# Side-chain swaps in a minibinder against a Rosoideae SKP1-like protein

Target, the SKP1-like protein: MSSQKKSITLKSSDGESFDVEEAVAFESVTIKNMLEDVGAENAIPLPNVTGLILGKVIEYCRKHVEEGKDSDKDRAGDFVKPGDSPLKAWDADFVKVEQSVLFDIILAANYLDIKGLLDLTCQTVADMIKGKNAEEIRKHFNIKNDYTPEEEEEVRRENQWAFD

Starting binder, 81 residues: EDDYFSIFAELGRDDEKGYILARILIFRIKKEYGEESEEIREEADRQLRRLDRLAEENELSRSAILDVLEEMREAVRRARR

A model of the two together, with the target as the first chain:
Amino acid sequence: MSSQKKSITLKSSDGESFDVEEAVAFESVTIKNMLEDVGAENAIPLPNVTGLILGKVIEYCRKHVEEGKDSDKDRAGDFVKPGDSPLKAWDADFVKVEQSVLFDIILAANYLDIKGLLDLTCQTVADMIKGKNAEEIRKHFNIKNDYTPEEEEEVRRENQWAFD
Amino acid sequence: EDDYFSIFAELGRDDEKGYILARILIFRIKKEYGEESEEIREEADRQLRRLDRLAEENELSRSAILDVLEEMREAVRRARR
Repeated sequence: MSSQKKSITLKSSDGESFDVEEAVAFESVTIKNMLEDVGAENAIPLPNVTGLILGKVIEYCRKHVEEGKDSDKDRAGDFVKPGDSPLKAWDADFVKVEQSVLFDIILAANYLDIKGLLDLTCQTVADMIKGKNAEEIRKHFNIKNDYTPEEEEEVRRENQWAFD
Repeated sequence: EDDYFSIFAELGRDDEKGYILARILIFRIKKEYGEESEEIREEADRQLRRLDRLAEENELSRSAILDVLEEMREAVRRARR
């Protein structure tokens, strides 16, 4: 039996420490690879993720490890149809955060290679941008158009298919 | 709708942002057209998996991301004919 609880210490960019179970840490391919290289005896530094955001990421990973082990569940005894899961409802609530936090979670999910979280947050953004033009989308994500007018025109010529 | 694809003409020099924006736009397309077109749903899923492989293999580039999006655009154009 491998019932020993292996605890991994993660250290955020601003110095906050989080102790998590190995299974939770392994939801991140990036952390899994680091652990395979260095071992679990030392804290794993995450220089690109603040403690606030890392806490949110760990919350997601822990919830998904817990629910990934369980079969389908009916809280009131009702059958839950495929695609209507309590985890899906939890995810929907999880992403009810301020837009700046949502973008920071996207960046963290990408850095940490957590595909489920990246997909969830990117899908949430896809809902938010419905009907918005390119400029409104850039504002939402603090994406600066740092091209000069000449660079912009060259990019348009190179990617003419994108503008048809 | 053309606005979504035009954002990629304005992608900066940051492959991370380009990758993230590409995923967001593919999801947007899937949500907008995927209910009515299995072809678009399947193509969106295929291109998302392709982006995953590119990222995992450290092969992301601006040209690879644009190839993904051109193929996604062509699927939309075929399905809407």

In the starting model, binder helix 2 lay along target helices bearing Ile106, Cys122, Val125 and Ala126. Helix 1 and the following loop met the region around the target's Arg138 and Asp146, while helix 4 rested against its Trp161. Every residue numbered above 100 belongs to the target, and the others belong to the binder.

All structures were modelled, and each effect comes from a computed assessment of the interface, not a measurement. Each mutant was compared with the template, meaning the best design up to that point.

## Helix 1, its loop and the Cys122 surface

The first mutant combined Phe5→Trp and Gly12→Arg, and predicted affinity was higher. In helix 1, the larger indole kept the contact with the target's Ala162 and also reached Trp161. In the loop, glycine had only grazed Tyr147, whereas arginine formed a salt bridge with Asp146. Either could have helped, and both entered the template.

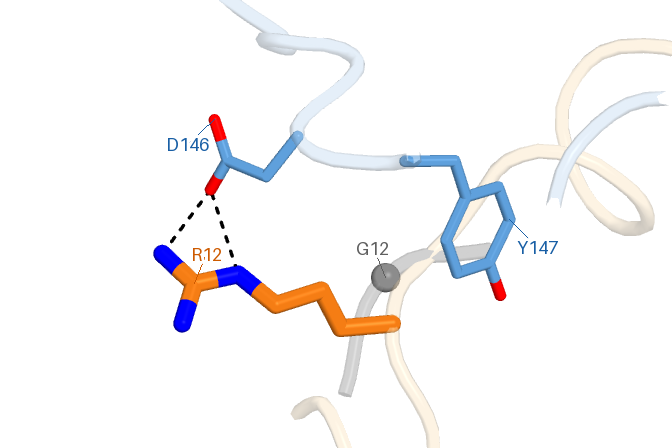
Gly12→Arg beside target Asp146 and Tyr147, with the old side chain gray, the new one orange and target residues blue. The close-ups each come from a single predicted structure, whose polar contacts are dashed; the discussion ignores those that don't recur across predictions.

Trp5→Phe with Phe27→Met gave lower predicted affinity. Phe5 still touched Trp161 and Ala162, and Met27 in helix 2 kept Asp119, Cys122 and Gln123, so the direct contacts explained little. Nearby, the binder's Tyr4 and Ser6 each lost a hydrogen bond to the target backbone.

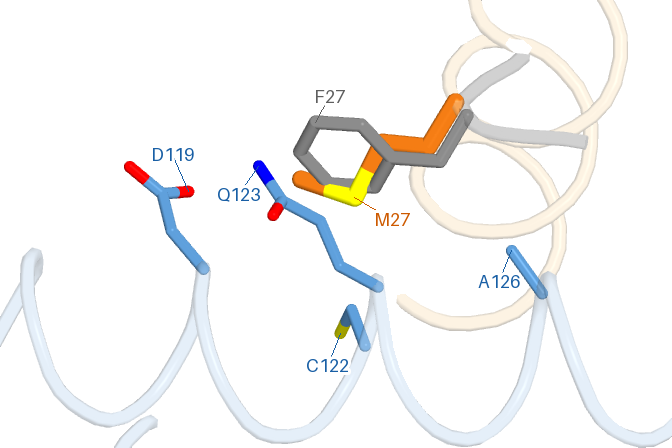
Phe27→Met with target Asp119, Cys122, Gln123 and Ala126.

Predicted affinity fell with Ser6→Arg and Phe27→Leu. Serine had hydrogen-bonded to the target's Arg138 and, backbone to backbone, to Ala162. Arginine kept only the packing against Phe163, and its positive charge probably suited the neighborhood of Arg138 poorly. Leu27, shorter than phenylalanine, no longer reached Asp119.

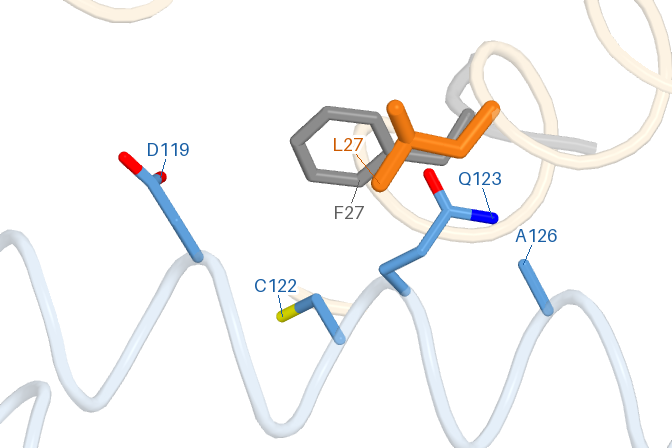
Phe27→Leu with target Asp119, Cys122, Gln123 and Ala126.

## Along helix 2 and its flanks

For Glu16→Arg plus Ile24→Lys, predicted affinity was far lower, and the binder could not be placed reliably. In the template, Glu16 had touched Leu107 and hydrogen-bonded to Asn110, while Ile24 sat against Cys122, Val125, Ala126 and Phe141. Burying a lysine charge in that greasy patch would likely be costly, though the charge reversal at 16 may also have mattered.

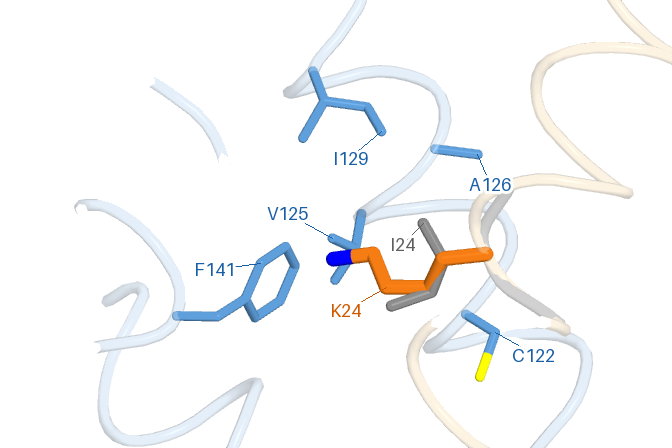
Ile24→Lys, overlaid on the template's pose, with target Cys122, Val125, Ala126, Ile129 and Phe141.

Swapping Glu10→Gln and Lys31→Tyr lowered predicted affinity. Glutamine hydrogen-bonded to the target's Arg138 where glutamate had made a salt bridge, and it added a backbone hydrogen bond to Tyr147. Tyr31 hydrogen-bonded to Gln123 but gave up lysine's salt bridge with Asp127. The neutral bonds apparently did not make up for the lost charge pairing.

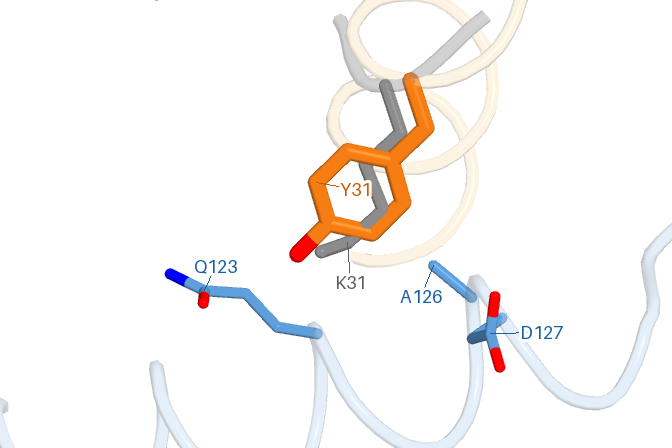
Lys31→Tyr with target Gln123, Ala126 and Asp127.

Ile24→Ala together with Phe27→Met raised predicted affinity. Alanine kept Val125 and Ala126 but let go of Cys122 and Phe141, while methionine retained phenylalanine's partners. Elsewhere on helix 2, Lys17 gained a hydrogen bond to the Phe141 backbone, Tyr19 reached Leu107 and Ile20 reached Phe103. Less bulk may have let the helix settle differently. Met27 had already appeared in a mutant with lower predicted affinity, so its own contribution was unclear. Both swaps were carried forward.

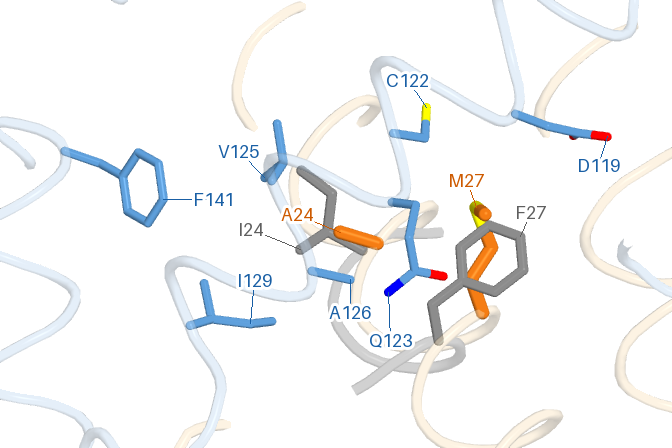
Ile24→Ala and Phe27→Met with target Asp119, Cys122, Gln123, Val125, Ala126, Ile129 and Phe141.

With Leu11→Gln and Asp52→Asn, predicted affinity dropped sharply and no dependable pose emerged. The loop's Leu11 had packed against the target's Ile143, a hydrophobic partner ill suited to glutamine. Asp52 in helix 3 had touched Asn110 and made a backbone hydrogen bond to it. Asparagine could in principle do the same, which made Leu11 the likelier, but unproven, explanation.

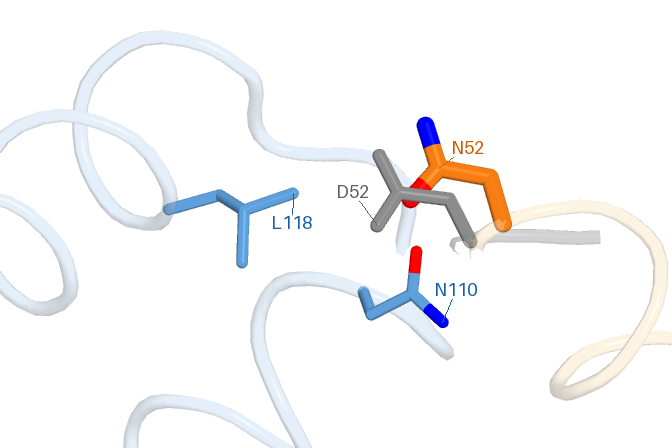
Asp52→Asn, overlaid on the template's pose, with target Asn110 and Leu118.

## The target's C-terminal stretch and the Asp113 edge

The pair Ser6→Tyr and Leu66→Phe came out lower in predicted affinity. Both rings found extra partners: Tyr6 added Ala134 and Arg138, and Phe66 in helix 4 added Asn159 and Ala162 to its Trp161 contact. However, the backbone hydrogen bond from position 6 to Ala162 vanished, as it had with arginine, suggesting that bulk there disturbed the close approach of the chains.

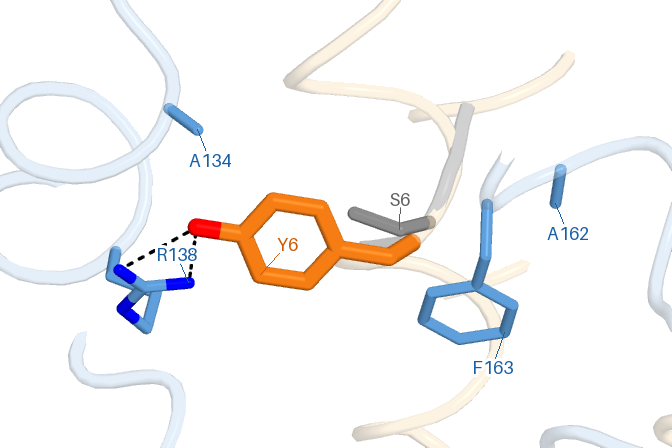
Ser6→Tyr with target Ala134, Arg138, Ala162 and Phe163.

Trp5→Phe and Arg12→Pro reduced predicted affinity. Arg12 had paired with the target's Asp146 and Glu151, hydrogen-bonded to the Asp146 backbone and lain against Tyr147. Proline, uncharged and rigid, touched only Ile143, while Phe5 lost Ala162. The binder's Arg13 picked up Glu151 and Tyr147, seemingly without compensating.

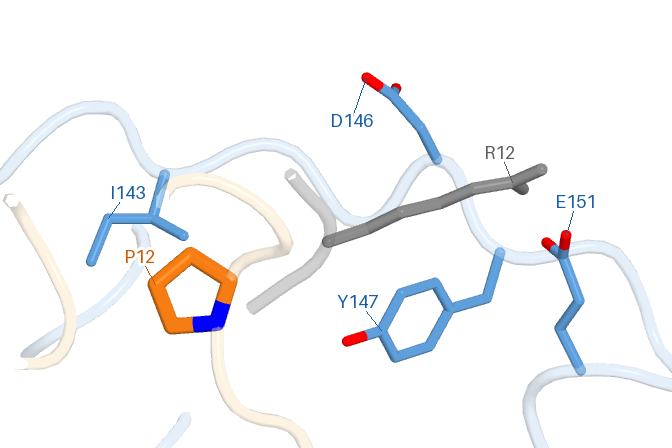
Arg12→Pro with target Ile143, Asp146, Tyr147 and Glu151.

Glu56→Arg and Glu70→Arg yielded higher predicted affinity. In helix 3, Glu56 had hardly reached the target's Asn110. Arginine hydrogen-bonded to both its side chain and backbone, and formed a salt bridge with Asp113. In helix 4, Arg70 lay against Trp161 just as glutamate had. The new contacts pointed to position 56, although neither swap was tried alone. Both joined the template.

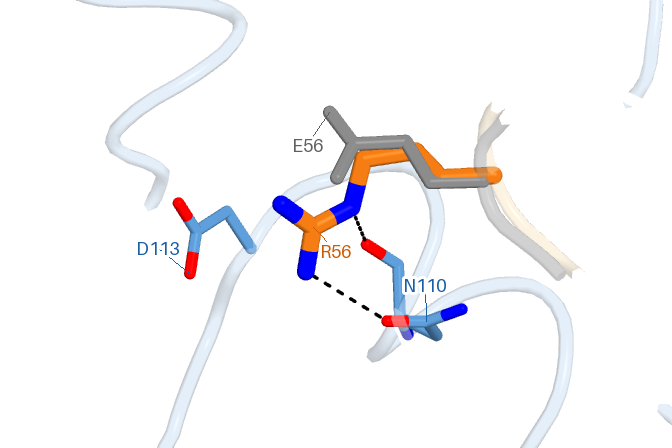
Glu56→Arg with target Asn110 and Asp113.

Predicted affinity was lower for Glu10→Lys with Leu21→Ala. Lysine touched Phe163 but replaced the Arg138 salt bridge with two neighboring positive charges. Together with the glutamine mutant, this suggested a preference for an acid at 10. Ala21 in helix 2 still met Phe141, though with less hydrophobic surface to offer.

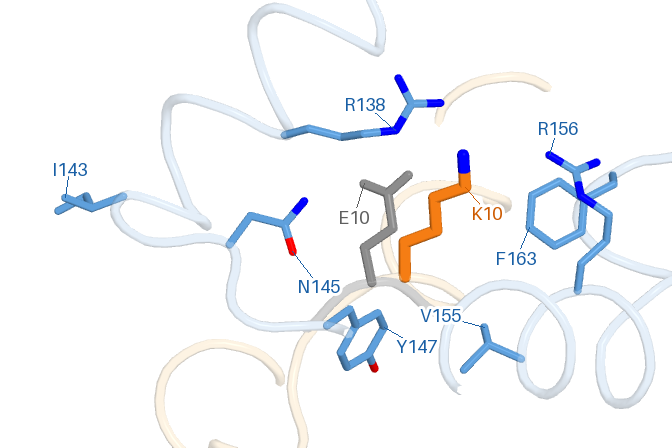
Glu10→Lys with target Arg138, Ile143, Asn145, Tyr147, Val155, Arg156 and Phe163.

Leu69→Arg and Arg73→Lys left predicted affinity essentially unchanged. Both helix 4 positions left the target's Trp161, including Arg73's hydrogen bond to its backbone. Instead, Arg69 hydrogen-bonded to Asn159 and Lys73 leaned on Phe163. This edge seemed to accept alternative contacts, and the template stayed as it was.

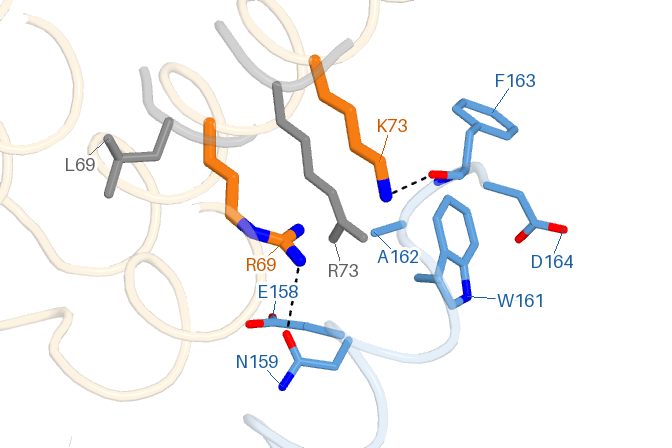
Leu69→Arg and Arg73→Lys with target Glu158, Asn159, Trp161, Ala162, Phe163 and Asp164.

## Around target Ile137, Asn110 and Ala126

Tyr4→Glu with Arg23→Leu sent predicted affinity far lower. Tyr4 in helix 1 had packed against Asn133 and Ile137 and hydrogen-bonded to the Lys132 backbone, whereas glutamate made only glancing contact. Leu23 in helix 2 kept Cys122 but lost Leu118 and the Asp119 salt bridge. Either loss could have driven the decline.

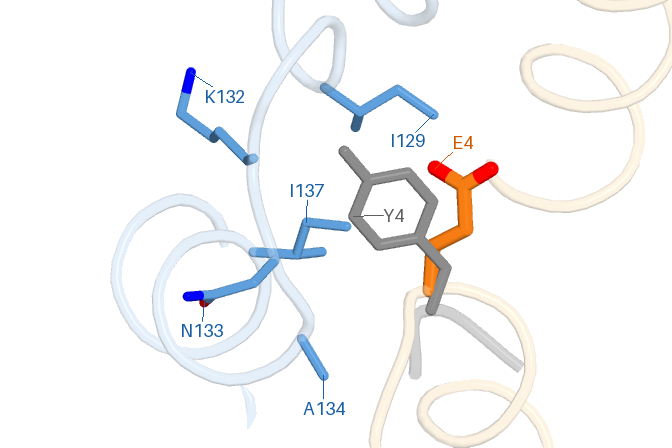
Tyr4→Glu with target Ile129, Lys132, Asn133, Ala134 and Ile137.

The mutant carrying Tyr19→Leu and Ala24→Val had much lower predicted affinity. Tyrosine had packed against Leu107 and hydrogen-bonded to Asn110, while leucine did neither. The binder's Asp52 and Arg56 also each lost a bond to Asn110. Valine regained Cys122 and Phe141, as with the isoleucine of earlier templates, so its bulk alone seemed a less likely cause than the disrupted Asn110 network.

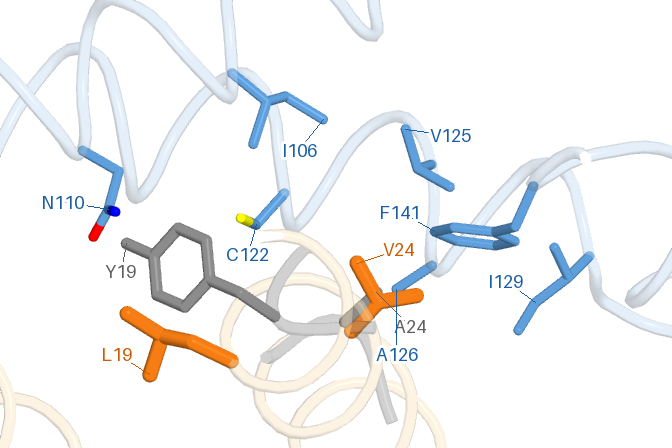
Tyr19→Leu and Ala24→Val with target Ile106, Asn110, Cys122, Val125, Ala126, Ile129 and Phe141.

Trp5→Phe with Arg28→Lys made little difference to predicted affinity, and neither was kept. Phe5 held both Trp161 and Ala162. Lys28 in helix 2 retained Ile129 but lost Ala126 and Lys130. Tryptophan thus looked dispensable here, which cautioned against blaming Phe5 for the earlier declines.

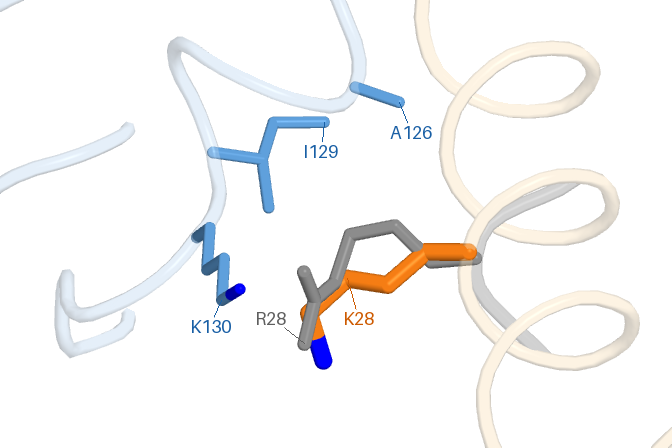
Arg28→Lys with target Ala126, Ile129 and Lys130.

## The whole interface

The best design carried Phe5→Trp, Gly12→Arg, Ile24→Ala, Phe27→Met, Glu56→Arg and Glu70→Arg. Its predicted affinity was far higher than that of the starting binder, and its interface was modelled with confidence.

Final sequence: EDDYWSIFAELRRDDEKGYILARALIMRIKKEYGEESEEIREEADRQLRRLDRLARENELSRSAILDVLREMREAVRRARR

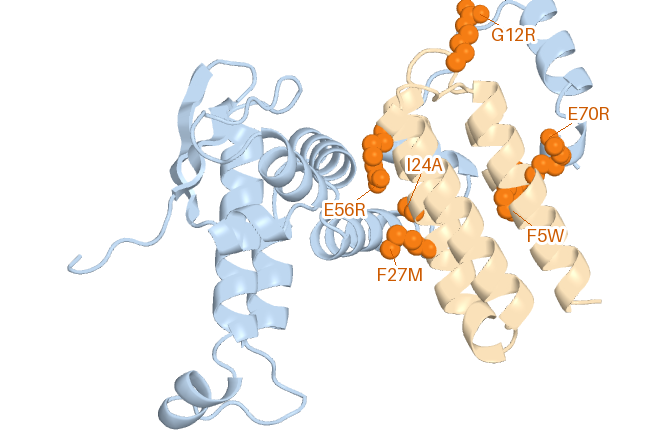
The final complex, with the target pale blue, the binder pale orange and side chains that differ from the start as orange spheres.

Because swaps came in pairs, preferences at single positions remained inferences. The predictions favored a nonpolar center on helix 2, with Ile20 and a small Ala24 against the target's Val125 region and Met27 beside Cys122. Around it they favored complementary charges: Glu10 facing Arg138, Arg12 facing Asp146 and Glu151, Arg23 facing Asp119, and Arg56 facing Asp113.

They also favored tyrosines at 4 and 19, which both packed and hydrogen-bonded, a hydrophobic Leu11 against Ile143, and a small Ser6 beside Ala162. Position 5 accepted either tryptophan or phenylalanine, and 28, 69 and 73 tolerated the swaps tried. By these predictions, a binder should avoid charge in the nonpolar center, bulk at 6, positive charge beside the target's Arg138, and swaps that break up the hydrogen bonds around its Asn110.